The target is a CorA family divalent cation transporter from Pseudomonadota, possibly just one domain of it.

Target sequence: MTIIAAYYYNEGKRVREIRLDEHVELNENRSGFCWIALSEPTADELSAIQTTYNLHPLAIDNAMHPLCPPKLEVYNDELYVVAQTAELVGDRISYGKRAIFTGHNHLITVRHGNAGALGKLREQLEA

Starting minibinder sequence: SRRRRRARRIARRAARILRSFRRNPDLRRFFAIDAKELAEENVHDEETAEILSAIIRLFEERFQ

Modelled complex:
């Protein structure tokens, strides 16, 4: 499972869990939003959030590619941030990537690297 | 200082767009938390971290 969080929030409170392909009716009230956090998402999961939240294709393409330069972009009044992360594992650096998509009704975070790489590296170091 | 001027310019543009989220202050707060965490983790790309920090400061000054 690659979903860390998928929730609908309203008035600052977590209301319920949602599916990635679920259209939550937010526009009439505009007081709620969806929070989604994915780790190592599959192409199907990325396609689901892209379709559901109408995310820009270029931002989704960047989120799927492991070697994307750091950037902050604006697409149709939505923000897309990608940045490389680094974590010290013993005496080595483990690199990852995080992407943040946010608009008026959603906050979506996508992570690559680190957690999976850390597990494999730790096993190798301990062998 | 060129990096800081560029970062402030980008942050002002982003803040203008994020003002459209006025009806959802909790979304803005969650974004600020994620952006701050990312800025602290992104130590190897100082430009991106400076841009994120500038955006966060503008948010805190304007939307308290």
């Amino acid at each position: 499972m690659t979903i860390i969080a998928a929730y609908y929030y309203n008035e600052g409170k977590r209301v319920r869990e949602i599916r990635l392909d679920e259209h939550v009716e937010l526009n009439e009230n505009r007081s709620g939003f969806c929070w989604i956090a994915l780790s190592e998402p599959t192409a199907d999961e990325l396609s689901a959030i892209q379709t559901t939240y109408n995310l820009h294709p270029l931002a989704i393409d960047n989120a799927m590619h492991p070697l994307c330069p750091p950037k902050l972009e604006v697409y149709n009044d939505e923000l897309y941030v990608v940045a490389q992360t680094a974590e010290l594992v013993g005496d080595r650096i483990s690199y990852g990537k995080r992407a943040i998509f946010t608009g008026h009704n959603h906050l979506i975070t996508v992570r690559h690297g680190n957690a999976g790489a850390l597990g494999k590296l730790r096993e190798q170091l301990e062998a | 200082s060129r990096r800081r001027r560029r970062a402030r310019r980008i942050a002002r543009r982003a803040a203008r767009i994020l003002r459209s989220f006025r009806r959802n202050p909790d979304l803005r707060r969650f974004f600020a938390i994620d952006a701050k965490e990312l800025a602290e983790e992104n130590v190897h790309d100082e430009e991106t971290a400076e841009i994120l920090s500038a955006i966060i400061r503008l948010f805190e000054e304007r939307f308290q």

All structures and binding effects here are model predictions, and experiments might show something different.

## Variant 1: L18F, L27I, A35G

In the starting binder, our first baseline, L27 rested against the target's F33 and L107. Binder A35 only grazed target I100, and L18 had no consistent partner.

With these three mutations, the variant was expected to be a weaker binder. It could not be placed on the target with confidence, so there were no new contacts to read. Isoleucine's branching may have fitted poorly, or glycine may have loosened the second helix.

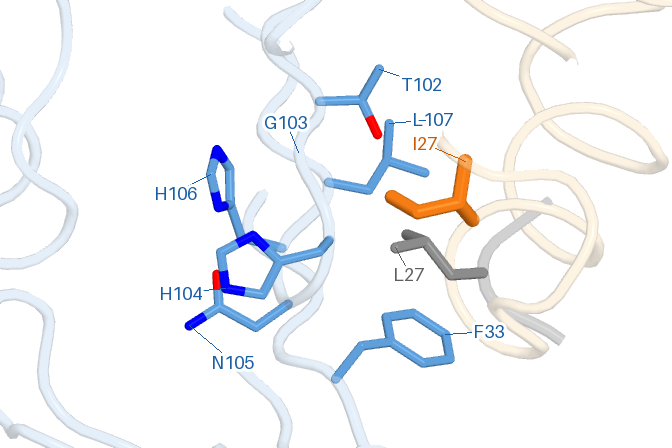
L27I laid onto the baseline's pose near target F33 and L107, with the old side chain gray, the new one orange and target residues blue. Here and below, any dashes link polar atoms that lie close in one sampled model; the description keeps to bonds found in a majority of the models.

## Variant 2: N24A, F30L

The binder's N24 lay against target S31 and F33 and hydrogen-bonded to the backbone of G32. Binder F30 sat among the target's Y9, F33, W35 and L107.

The prediction was for a weaker binder, with no reliable docking position. Alanine cannot make a side-chain hydrogen bond, and leucine offers aromatic neighbors less surface than phenylalanine. Either loss could have mattered.

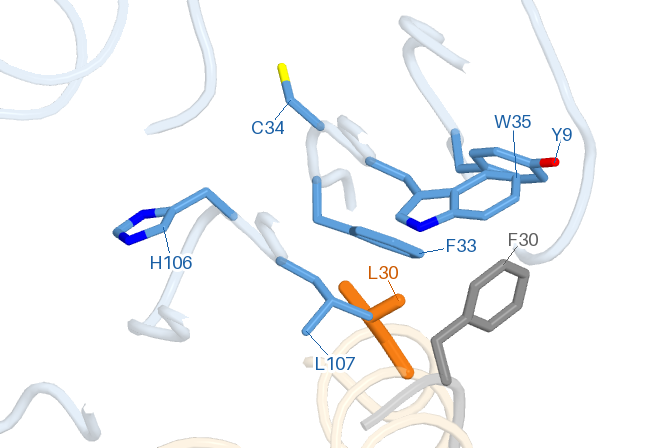
F30L laid onto the baseline's pose, beside target Y9, F33, W35 and L107.

## Variant 3: F21W, I55F

Binder F21, in the loop after the first helix, touched target G103 and H104. In the third helix, I55 just reached target L72.

This variant was expected to be a much stronger binder and became the baseline. W21 lay against target T102 and hydrogen-bonded to the backbone of G103, while F55 covered target L72 and L79. Binder R13 also gained a salt bridge to target E73. The larger rings probably filled spare room, and tryptophan brings an NH that phenylalanine lacks, but the two mutations were never tested separately.

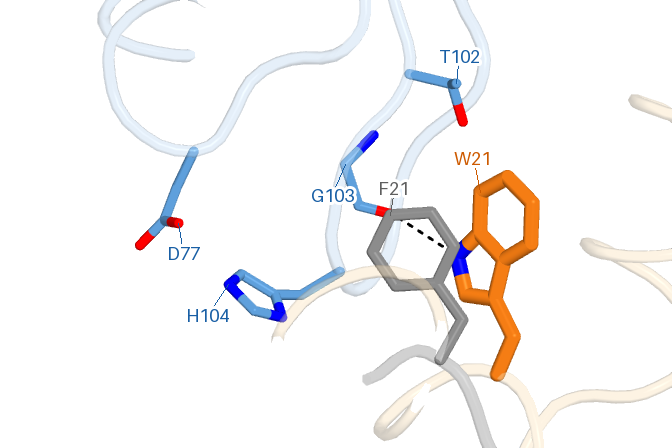
F21W with target D77, T102, G103 and H104.

## Variant 4: D26P, L38F, T48S

Binder D26 hydrogen-bonded to the backbone of target G12 and touched F33. The binder's L38 nestled against target A83, R98 and I100, and its T48 met target P70.

A much weaker binder was expected from this combination, and its placement was uncertain. Proline cannot reproduce aspartate's hydrogen bond and constrains the backbone, making it a plausible cause, though the other mutations could have contributed.

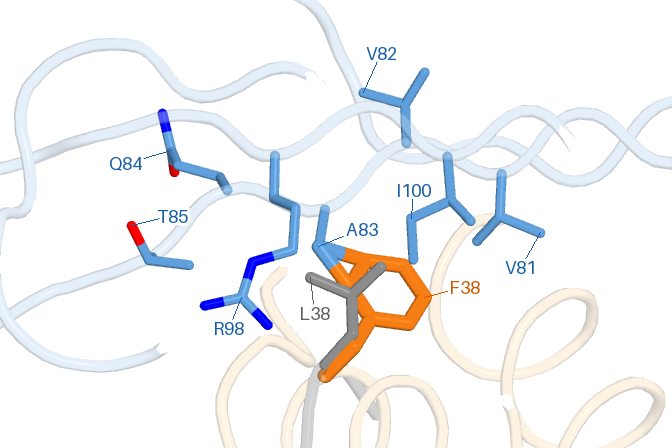
L38F among target V81, A83, R98 and I100.

## Variant 5: A32L, L38F, I51T

L38F returned in different company, again replacing the leucine beside target A83, R98 and I100. Binder A32 made no lasting contact, and I51 only brushed target L72.

The result was expected to be a stronger binder, and all three mutations entered the baseline. F38 kept the leucine's partners and added target V81 and V82, while L32 and T51 did little more than their predecessors. Fuller coverage of this largely hydrophobic strand surface is the likeliest explanation. It also suggests that F38 alone did not account for variant 4.

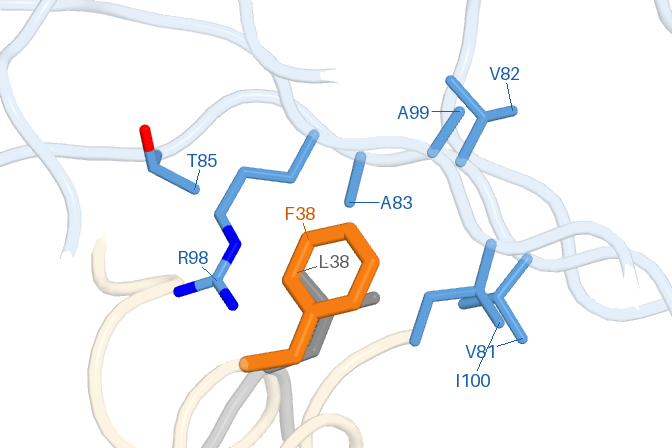
L38F with target V81, V82, A83, R98 and I100.

## Variant 6: I17V, F30M, A35F

Binder I17 touched target D77, E78, G103 and H104. The binder's F30 contacted target Y9, F33, W35 and L125, while its A35 sat at the edge of target I100.

This set was expected to make a much weaker binder. V17 no longer reached target E78 or H104. M30 traded target Y9 and L125 for L107, and F35 found target V81. The reduced coverage at binder positions 17 and 30 may have outweighed that addition, or the new ring may itself have been too bulky.

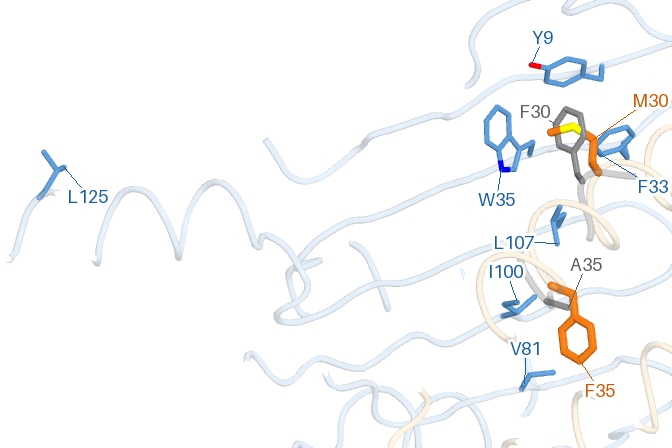
F30M and A35F with target Y9, F33, W35, V81 and L107.

## Variant 7: L27F, E37Y, F55M

Binder L27 was tucked against target F33, N105 and L107. Binder E37 formed a salt bridge with target R98, and F55 leaned on target L79.

The variant was expected to be a much weaker binder, and no trustworthy arrangement of the complex emerged. Tyrosine removed a charge that complemented the arginine, methionine replaced a rigid ring with a flexible chain, and phenylalanine may have fitted the leucine's site badly. Their effects could not be separated.

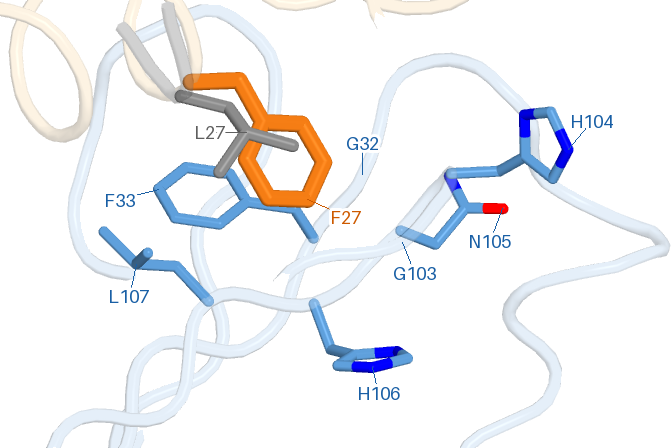
L27F near target F33, H104, N105 and L107.

## Variant 8: R28L, F31V, F59I

Of these binder residues, only F31 consistently touched the target, at L79, I100 and T102. R28 and F59 had no regular partners there.

The expectation was a stronger binder, so this became the baseline. V31 contacted target L107 instead, while L28 and I59 stayed off the interface. Binder A14 and L18 now reached target L79, although R16 lost its salt bridges to target E28 and D77. Removing a ring may have let the first helix settle against the sheet, but the other mutations could also have acted through the binder's fold.

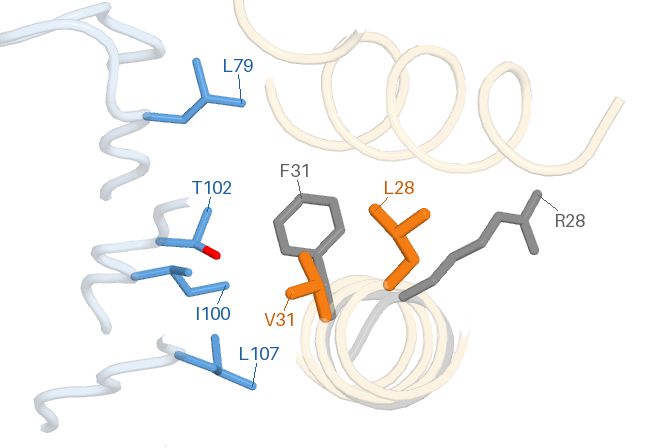
F31V and R28L, shown with target L79, I100, T102 and L107.

## Variant 9: A14R, E41R

The binder's small A14 sat against target L79. Its E41 touched target T85, shared a backbone hydrogen bond with A86 and formed a salt bridge with R98.

Together, the arginines were expected to give a much weaker binder. R14 left target L79 for L72 and V74, and binder R6 and I10 lost their hold on target E73. R41 paired with target E87 but put positive charge near R98. Crowding under the first helix and charge repulsion were both possible causes.

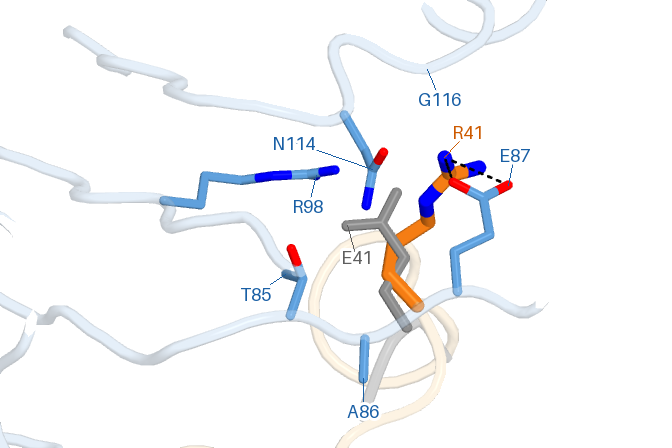
E41R with target T85, A86, E87 and R98.

## Variant 10: R13Q

Binder R13, on the first helix, rested against target V74 and no longer bridged to E73.

The glutamine variant was expected to bind about as well as the baseline and was not kept. Q13 held the same contact, suggesting that the side chain's carbon stretch served here and its charge was dispensable.

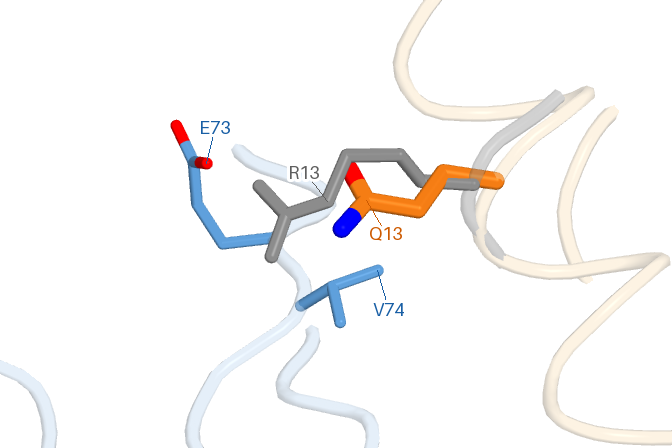
R13Q beside target E73 and V74.

## Variant 11: N42I

In the loop after the binder's second helix, N42 hydrogen-bonded to the backbone of target Q84 and T85.

Predicted binding was essentially unchanged, and the baseline stayed. I42 only skimmed target residues A83 to A86, but neighboring binder V43 gained a backbone hydrogen bond with target Q84 and contact with T85. Meanwhile, binder E37 lost its salt bridge to target R98. The gains and losses may have cancelled.

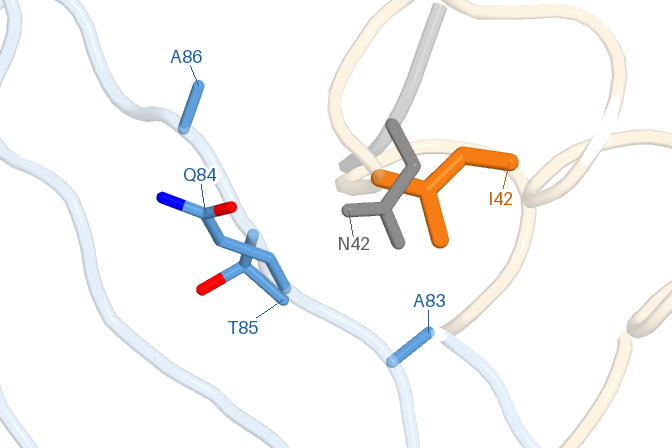
N42I alongside target A83, Q84, T85 and A86.

## Variant 12: I10R, D26P, T48S

Binder I10 lay against target L72 and E73. Binder D26 hydrogen-bonded to the backbone of target G12, and T48 touched target P70 and A83.

This combination was expected to be a weaker binder. R10 and S48 made hydrogen bonds to the target backbone at L72 and Q84, respectively, but P26 touched G12 without one. Binder D34 also lost its links to target R98 and T109, and R6 its salt bridge to target E73. The new polar contacts apparently did not make up for the old ones.

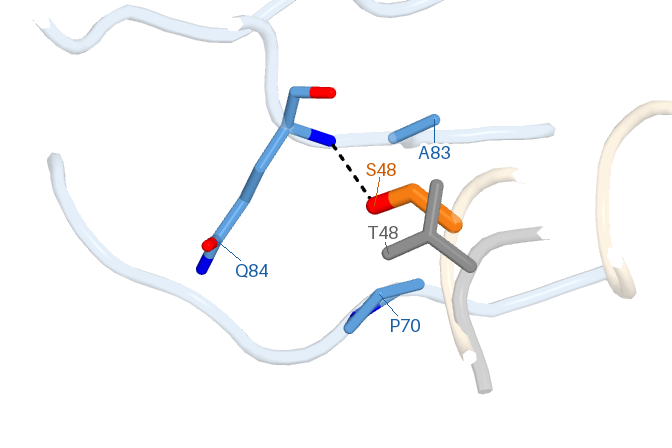
T48S with target P70, A83 and Q84.

## Variant 13: I10R, R13Q, D26P

These mutations replaced binder I10, beside target L72 and E73; binder R13, beside target V74; and binder D26, the hydrogen-bond partner of target G12.

Here too, a weaker binder was expected. R10 formed a salt bridge with target E73 but left L72, and Q13 stayed on target V74. P26 touched target E11, G12 and S31 without a hydrogen bond. Since R13Q alone had been neutral, suspicion fell on I10R and D26P. Every variant containing D26P fared worse, although it was never tested alone.

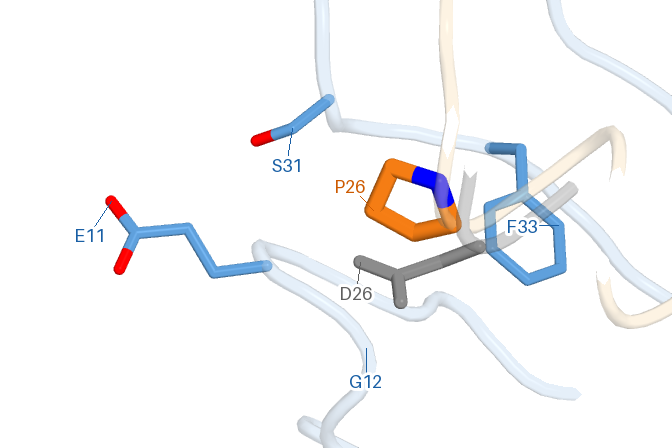
D26P near target E11, G12, S31 and F33.

## Variant 14: N42S

This mutation put a smaller polar residue in place of binder N42, which hydrogen-bonded to the backbone of target Q84 and T85.

On its own, N42S was expected to make a stronger binder, and it joined the baseline. S42 made only glancing contact, while binder V43 settled against target Q84 and T85 and formed a backbone hydrogen bond with Q84. Isoleucine had allowed the same V43 contacts with no net benefit, so they do not fully explain the gain. Serine may have accommodated that arrangement at less cost, as binder E37 kept its salt bridge.

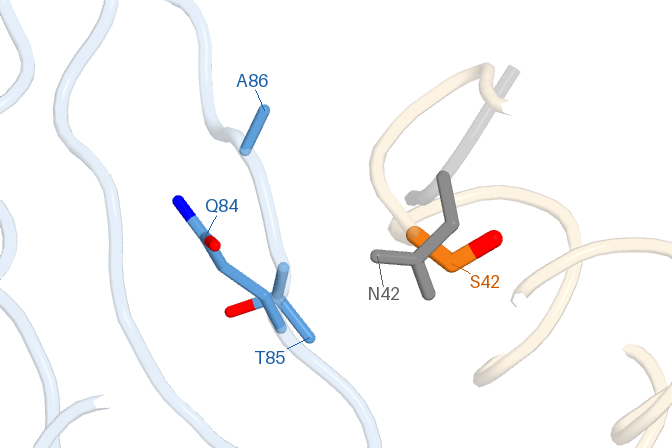
N42S beside target Q84, T85 and A86.

## Variant 15: E41K, E47H

Binder E41 had a salt bridge with target R98 and a backbone hydrogen bond with A86. Binder E47 touched target P70.

The variant was expected to be neither a stronger nor a weaker binder and was set aside. K41 kept the backbone bond and switched its salt bridge to target E87, while H47 stayed on target P70. With partners of both signs nearby, binder position 41 seemed to tolerate a positive charge. That makes A14R the likelier problem in variant 9.

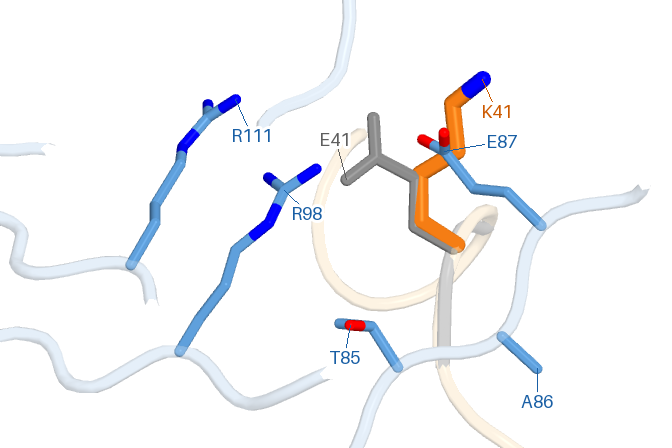
E41K with target A86, E87 and R98.

## Variant 16: A14Y

Binder A14 presented just a methyl group to target L79.

With tyrosine there, the design was expected to be a much weaker binder. Y14 left target L79, spread over L72, E73 and V74, and hydrogen-bonded to E73 and the backbone of L72. Binder R6 lost its salt bridge to target E73, and R13 lost target V74. As with arginine, a large side chain probably disturbed the seating of the first helix, despite making contacts of its own.

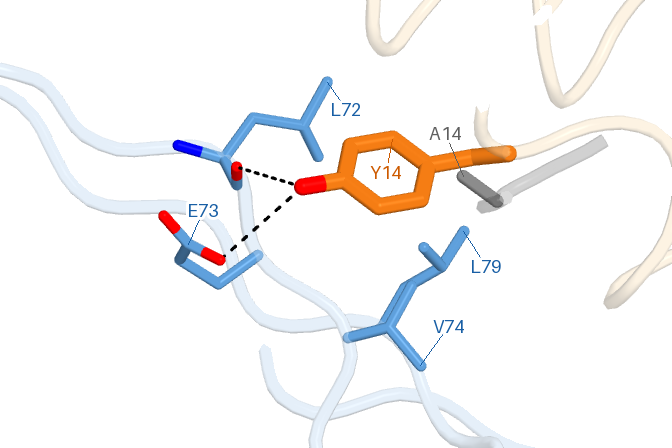
A14Y with target L72, E73, V74 and L79.

## What the predictions favor

The best design was variant 14, carrying F21W, R28L, F31V, A32L, L38F, N42S, I51T, I55F and F59I. It had a confidently modelled interface and was expected to be a much stronger binder than the starting design.

Final sequence: SRRRRRARRIARRAARILRSWRRNPDLLRFVLIDAKEFAEESVHDEETAETLSAFIRLIEERFQ

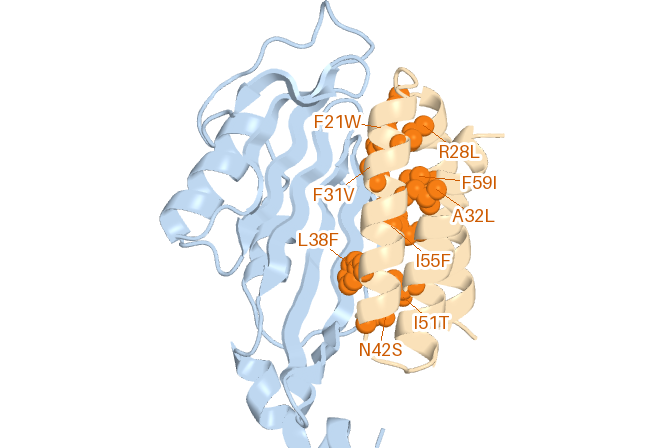
The final complex, with the target pale blue, the binder pale orange and side chains that differ from the start as orange spheres.

The predictions favor covering the target's hydrophobic strands with well-placed aromatics: binder F30 against target Y9, F33 and W35; W21 against target L79 and T102 to H104; F38 against target A83, R98 and I100; and F55 against target L79, V81 and I100. Between them, they favor aliphatic residues at binder positions 10, 17, 27 and 31. Most of these preferences came from combined mutations and are tentative.

Around that core, the favored design keeps binder N24 and D26 for hydrogen bonds to the target backbone, and acidic D34 and E37 facing target R98. Serine is preferred at binder position 42, letting V43 pair with target Q84, while positions 13, 41 and 47 appear tolerant. The clearest thing to avoid is bulk at binder position 14, where alanine fits against target L79. More tentatively, the predictions discourage proline at binder position 26, arginine at 10 and giving up the ring at 30.